A binder for this gammaproteobacterial PilZ domain-containing protein must recognize a chemically mixed surface. The site's strands offer backbone hydrogen bonds and an exposed tryptophan, while arginines and glutamates lie among the nonpolar groups.

Target sequence: MPTMQDAYDERRRAPRSEIQDTLFIKSIRSSQVTSVGSDFKTCNTINASAYGMQVILDFEVLIDSEIALWITQEENEERVLVDGTVRWTSKAGTDKYLVGIELHEDSCEPIKHWINQNQSE

Starting minibinder, 64 residues: MSEKERLIMRIMALIREDPLVIVDVLREMGITLPKNKHTEENLEGMSVRRLRRILRGMERRMAQ

Modelled complex:
Amino acid sequence: MPTMQDAYDERRRAPRSEIQDTLFIKSIRSSQVTSVGSDFKTCNTINASAYGMQVILDFEVLIDSEIALWITQEENEERVLVDGTVRWTSKAGTDKYLVGIELHEDSCEPIKHWINQNQSE
Amino acid sequence: MSEKERLIMRIMALIREDPLVIVDVLREMGITLPKNKHTEENLEGMSVRRLRRILRGMERRMAQ
């Protein structure tokens, strides 16, 4: 039968790239905050794959928060919205928080494209 | 330092290397983390036995 090894192999095979960029945050939704701040908030990426991102925020977020980010696809000159769920958080210093985001399956292809255009190629 | 502290430090180090590995392990174990605490605090609330299972699962997935 298919096993956890099969699922892990799929996630492990997804390329993870050290991409240091700044993305605009469209929205963050959580059980404690029904309305997030302005669309001008940003996050700084540390690394990304088709299935997940590690980012730095200068404000706190809750685990299980839904976060939507804008990425730009150079070929199409379109801004595309990608969505994910905050799965872990860690304090990284005064007003700095490391955050692990699991990306929704619908965001897999846009994120792969964004990753490829950001590799120094 | 205590075994618990050592386990938590190692788990957090692995999370920074591979941000999704803990998600897969926790999902497999059926563990839900409290939303209002940072992950180190959530791990502090777990037993040493559970922390060992989490770390073993993470290391197994990352060993290739």

All structures and outcomes here are computed predictions, untested by experiment.

Initially, the binder's Ile15, Pro19 and Thr39 gather around target Trp88, while its Lys35 and Thr39 pair backbone to backbone with target Ile63 and Thr89, respectively. Below, residues belong to the binder unless assigned to the target. Each mutant is made from, and compared with, the best design so far, called the baseline.

## Mutant 1

Under V23T, predicted affinity moves downward. Threonine lies against target Arg87 as valine does, but trades a methyl for a hydroxyl, which may suit that contact less well. Asp24 also comes near the like-charged target Glu102. The starting design remains the baseline.

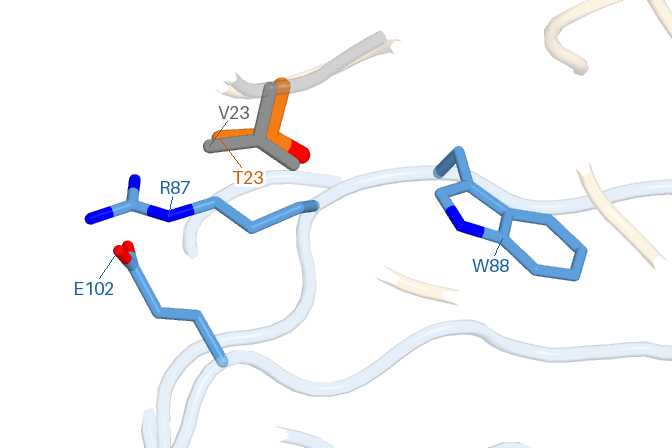
V23T beside target Arg87, Trp88 and Glu102, with the old side chain gray, the new one orange and target residues blue. These views use one predicted model apiece and draw its polar contacts as dashes; the text follows the consensus of the predictions, so the two can differ.

## Mutant 2

With V21L+L33M+E40H in place, modelled binding falls sharply. In the baseline, Val21 grazes target Tyr8, Leu33 rests on target Ile63, and Glu40 hydrogen-bonds to target Ser90. The mutant cannot be placed reliably, and no single substitution can be blamed.

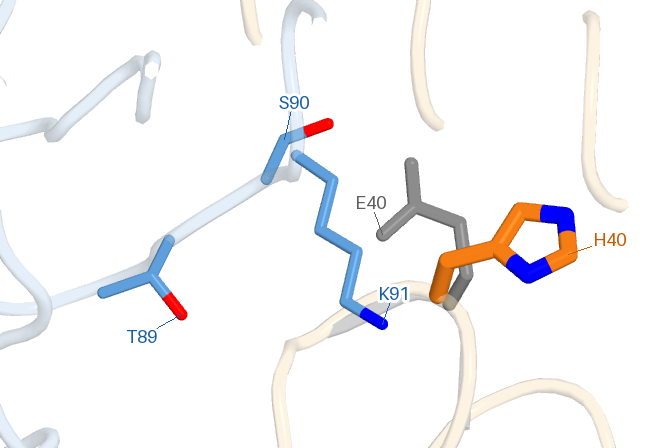
E40H near target Thr89, Ser90 and Lys91.

## Mutant 3

The L20H variant is expected to bind far less avidly than the baseline. Leu20 fits from its loop against target Tyr51, Gly52 and Glu102, whereas histidine yields no dependable complex. A flat, polar ring is presumably a poor replacement for an aliphatic group here.

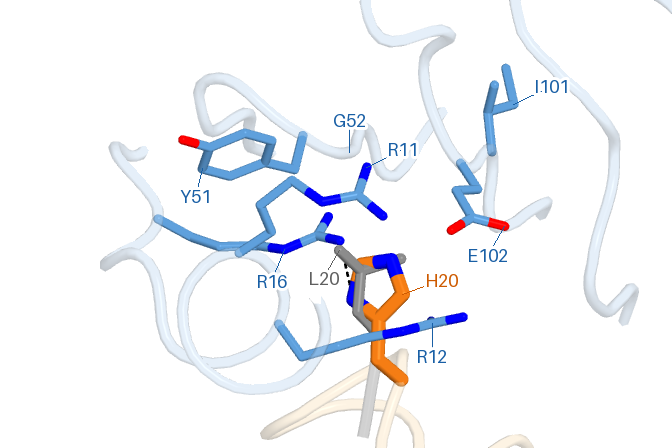
L20H among target Tyr51, Gly52, Ile101 and Glu102.

## Mutant 4

The computed outcome of E28D+H38F+T39D is a greatly destabilized complex, with no clear binding arrangement. Glu28 has no lasting partner, but His38 hydrogen-bonds to target Glu60 and Thr89, which a phenylalanine ring cannot do. Aspartate at 39 would put a charge against target Trp88. Either change could contribute.

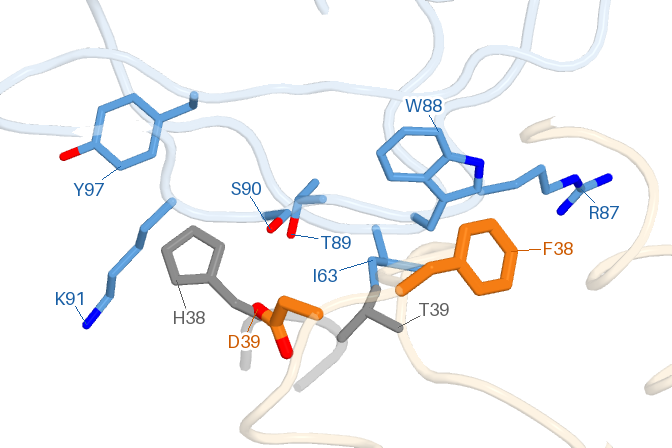
H38F+T39D laid onto the earlier design's pose, near target Trp88, Thr89 and Tyr97.

## Mutant 5

Under R27G+E28D+T39V, expected affinity declines. Glycine gives up Arg27's salt bridge to target Glu102 and may loosen the second helix, while position 28 stays unengaged. Val39 retains contact with target Trp88 and backbone pairing with target Thr89, but loses the hydroxyl's hydrogen bond. These effects cannot be separated.

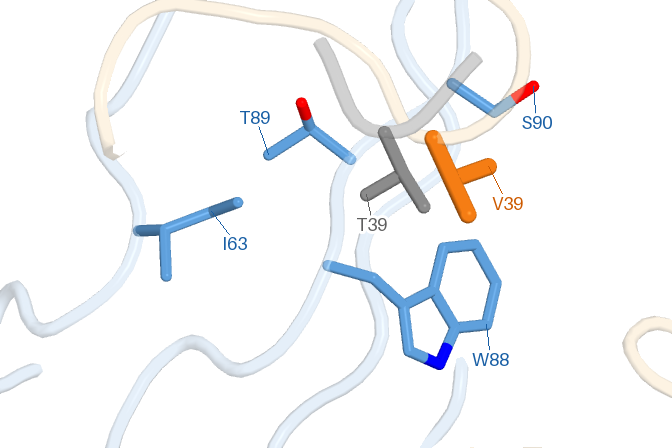
T39V beside target Ile63, Trp88 and Thr89.

## Mutant 6

With I15L in place, predicted binding stays level. Both isomers lean on target Trp88, and a new backbone hydrogen bond to target Gln54 brings no evident benefit. Ile15 stays in the baseline.

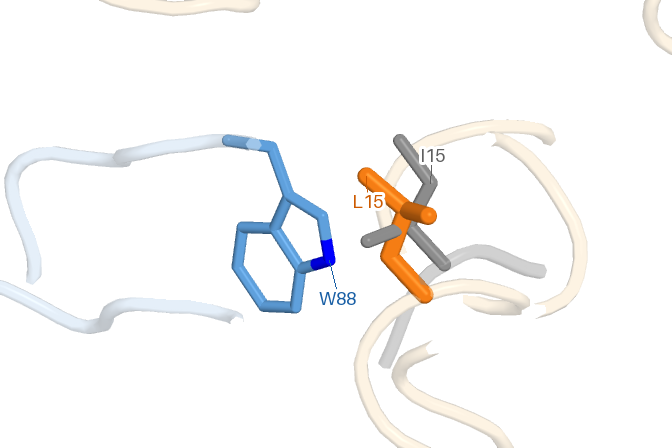
I15L against target Trp88.

## Mutant 7

The V23T+T39L variant is predicted to bind more avidly, and becomes the baseline. Thr23 still meets target Arg87. Leu39, in the third helix, gives up threonine's side-chain hydrogen bond but preserves backbone pairing with target Thr89 and contact with target Trp88. Since V23T alone is unfavorable, the gain points to leucine, whose larger hydrocarbon surface may cover the indole better.

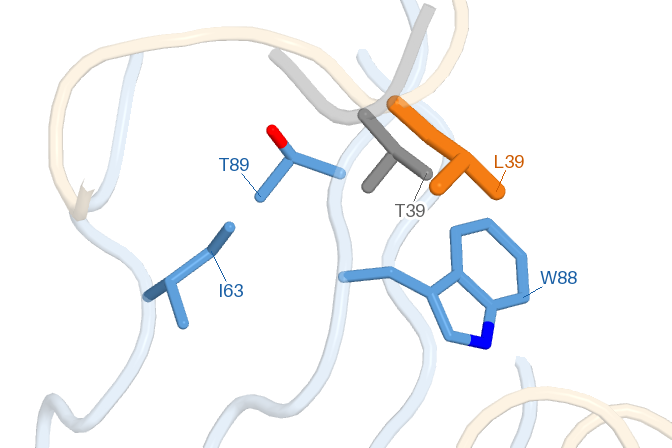
T39L beside target Ile63, Trp88 and Thr89.

## Mutant 8

R61F is predicted to leave the stability of the complex about unchanged. Arg61, in the fourth helix, has no persistent partner in this baseline, whereas phenylalanine reaches target Tyr8 and Arg12. The added contact apparently counts for little, and arginine is retained.

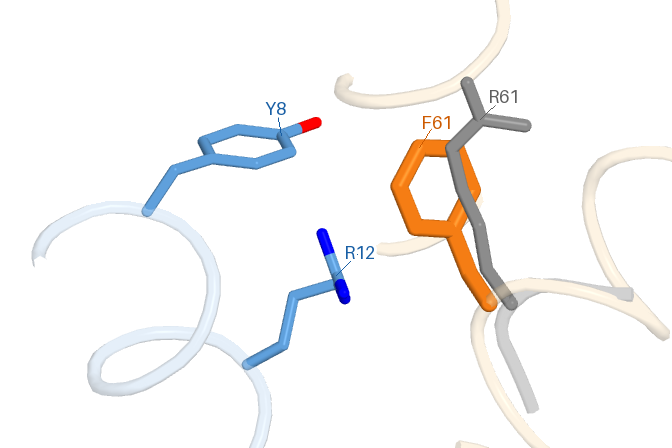
R61F near target Tyr8 and Arg12.

## Mutant 9

Under T23N+K35Y, computed affinity moves steeply downward. Asn23 remains on target Arg87. Tyr35 keeps the backbone pairing with target Ile63, exchanging contact with target Asp64 for target Gln32 and Leu62. These contacts do not explain so large a loss.

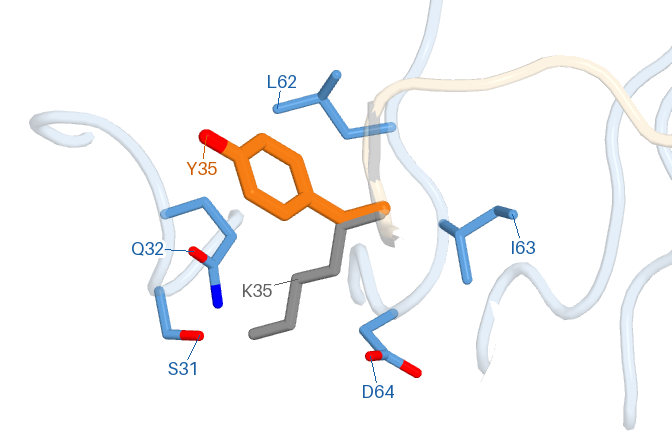
K35Y among target Gln32, Leu62, Ile63 and Asp64.

## Mutant 10

With D18P+E40R in place, predicted binding falls heavily. Position 18 only brushes target Arg16 before and after, but Arg40 loses glutamate's hydrogen bond to target Ser90. Charge reversal near target Lys91 may be costly, as may proline's constraint on the loop.

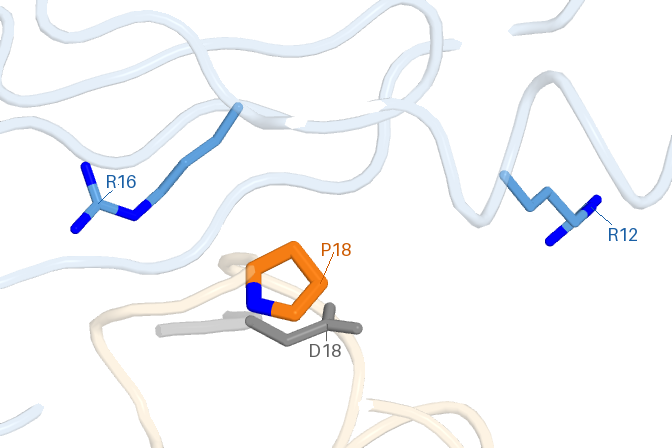
D18P near target Arg12 and Arg16.

## Mutant 11

The P19A+T23E+K37Q variant is expected to bind much less avidly, and its position on the target is uncertain. Alanine removes the ring that meets target Arg16 and Gln54, while glutamate brings length and charge to the contact with target Arg87. Lys37 only skims target Ile63 and Thr89. The cause remains unresolved.

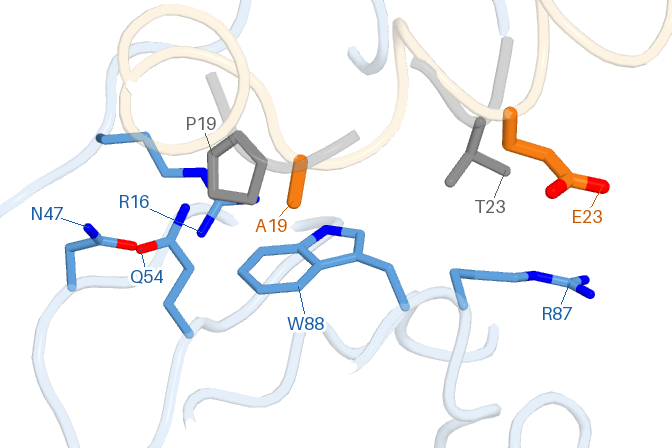
P19A+T23E with target Arg16, Gln54, Arg87 and Trp88.

## Mutant 12

The modelled outcome of P34E is a more stable complex, and Glu34 joins the baseline. Both proline and glutamate make only glancing contact with target Ile63, so the contacts offer no explanation. Altered loop flexibility or charge might be responsible.

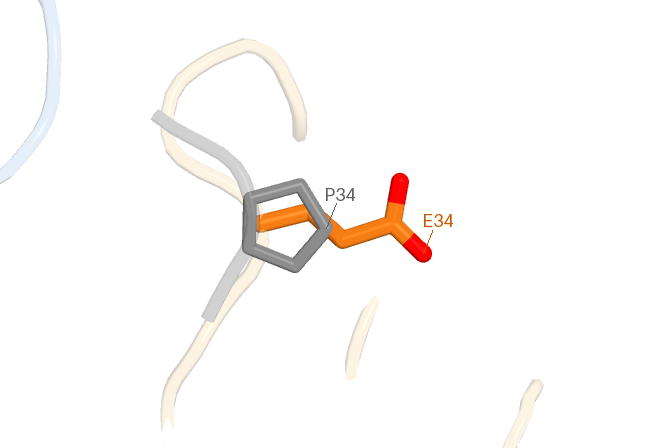
P34E, with no target residue close enough to be drawn.

## Mutant 13

Under P19E+R27W+H38Y, predicted affinity drops substantially. Glu19 gains a salt bridge to target Arg16 and a hydrogen bond to the backbone of target Met53. Trp27 abandons the salt bridge to target Glu102 for contact with target Tyr8, and Tyr38 hydrogen-bonds to target Glu60 instead of target Thr89. The lost ion pair, or the cost of stripping water from Glu19, could outweigh the new interactions.

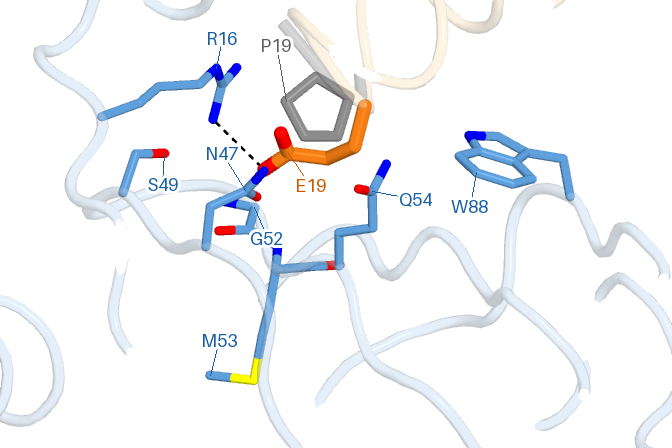
P19E among target Arg16, Gly52, Met53 and Gln54.

## Mutant 14

With D24N+E34P in place, modelled binding falls. Asparagine removes a negative charge near target Glu102 but finds no steady partner. Position 34 still hardly meets target Ile63, yet restoring proline reverses an earlier gain and may be enough to explain the decline.

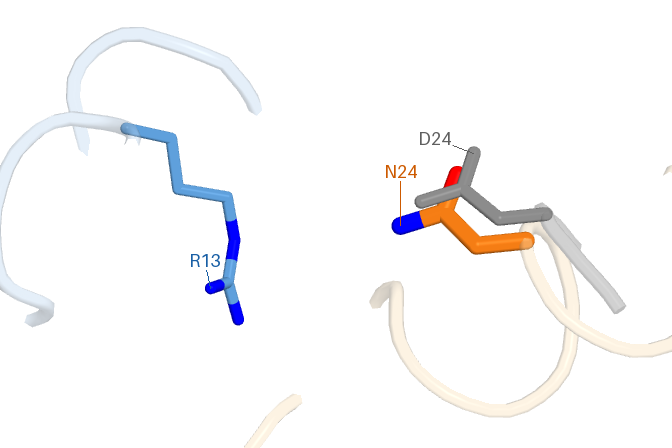
D24N near target Arg13.

## Mutant 15

The Q64S variant is expected to bind about as well as the baseline, and is not carried forward. Neither terminal residue engages the target consistently, which fits the neutral result.

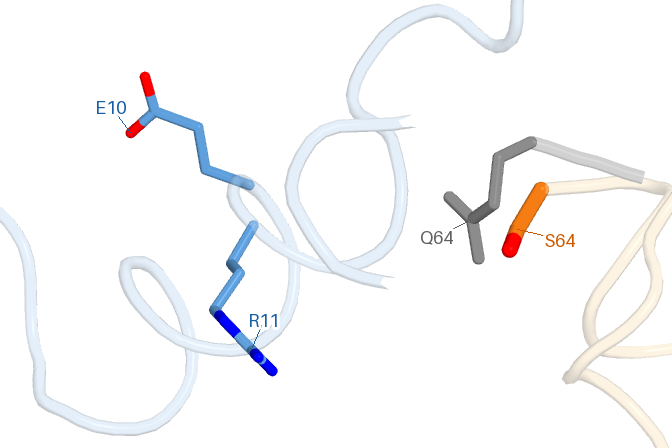
Q64S near target Glu10 and Arg11.

## Mutant 16

I15P+P19F+K35A is predicted to stabilize the complex, and all three substitutions enter the baseline. Phe19 keeps proline's contacts and extends over target Asn47, Gly52 and Met53. Pro15 leaves target Trp88, which Ile22 now touches. Ala35 loses target Asp64 but preserves backbone pairing with target Ile63. Broader aromatic packing is a plausible source of the gain, although no mutant isolates it.

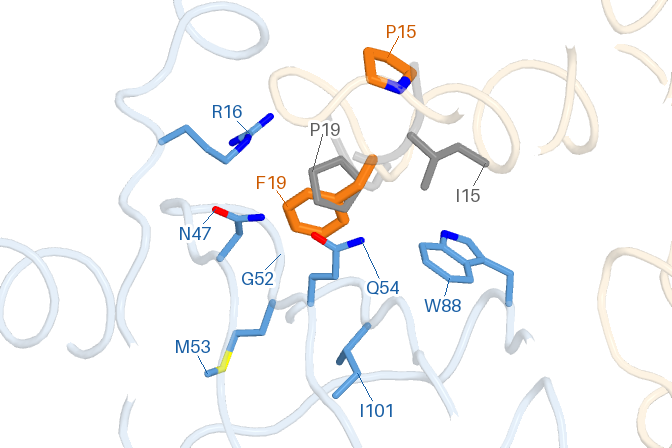
I15P+P19F with target Arg16, Asn47, Met53, Gln54 and Trp88.

## Mutant 17

Under R16I+D18E+F19A, expected affinity moves downward. Ile16 touches target Leu98 but forfeits arginine's salt bridge to target Glu18. The binder's Glu18 settles against target Arg16, while Ala19 loses target Arg16, Asn47 and Gly52. Both the missing ring and the missing salt bridge may matter.

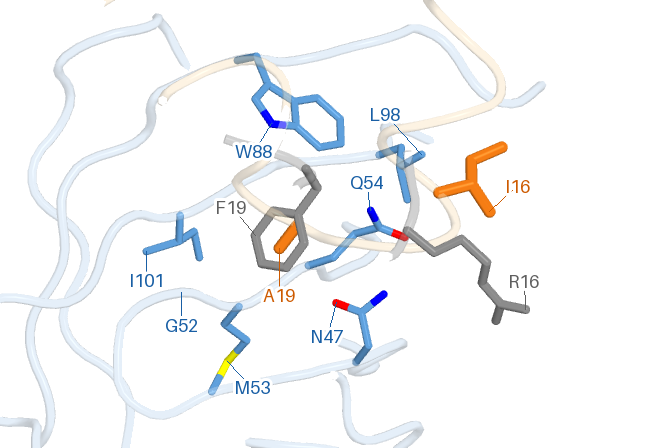
R16I+F19A with target Asn47, Gly52, Gln54 and Leu98.

## Mutant 18

With M12N+T23D+E41Q in place, computed binding falls sharply, and no reliable complex emerges. Met12 scarcely reaches target Ser90, and Glu41 has no regular partner. Aspartate may fit poorly where Thr23 meets target Arg87, despite the opposite charges, or Asn12 may weaken the first helix.

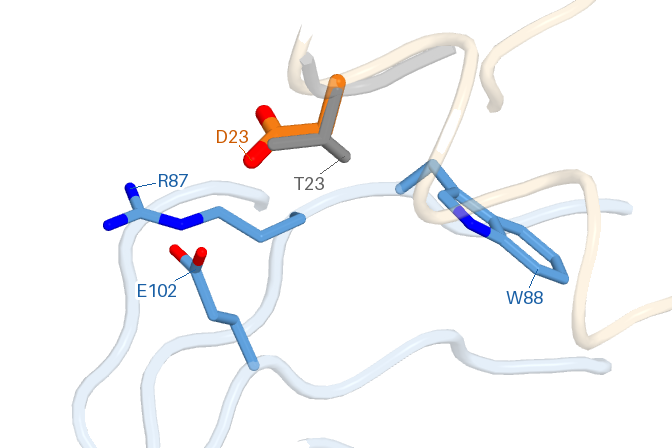
T23D laid onto the earlier design's pose, beside target Arg87, Trp88 and Glu102.

## The resulting interface

The best design is mutant 16, which carries I15P+P19F+V23T+P34E+K35A+T39L relative to the start. It is predicted to bind far better than the starting design, through a confidently modelled interface.

Final sequence: MSEKERLIMRIMALPREDFLVITDVLREMGITLEANKHLEENLEGMSVRRLRRILRGMERRMAQ

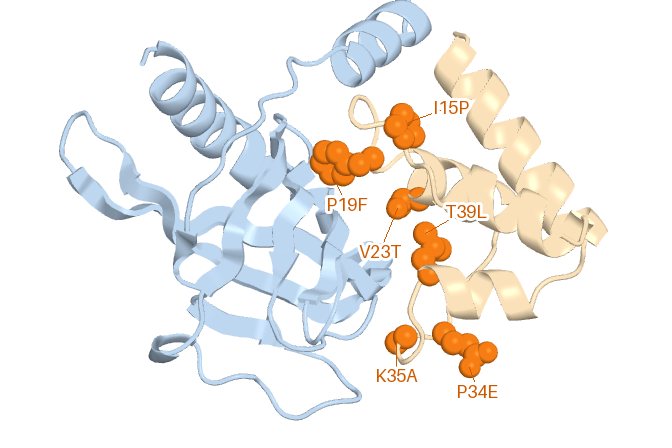
The final complex, with the target pale blue, the binder pale orange and side chains that differ from the start as orange spheres.

The predictions favor nonpolar cover for target Trp88, supplied by Leu14, Ile22 and Leu39, with the clearest evidence for leucine at 39. They also favor leucine at 20, now against target Arg87, Ile101 and Glu102, and, less certainly, an aromatic ring at 19. Backbone pairing from positions 35 and 39 to target Ile63 and Thr89 persists through every improvement, and alanine suffices at 35.

Around this center, the favored design keeps polar partners: Arg16 for target Glu18, Arg27 for target Glu102, His38 for target Glu60 and Thr89, and Glu40 for target Ser90. Position 23 stays small and uncharged, and glutamate is preferred to proline at 34.

The predictions argue directly against histidine at 20. Acidic residues at 19, 23 or 39, tyrosine at 35, and replacements of Arg27, His38 or Glu40 also warrant caution, although they appear only in combined substitutions. Added contacts alone do not ensure stronger predicted binding.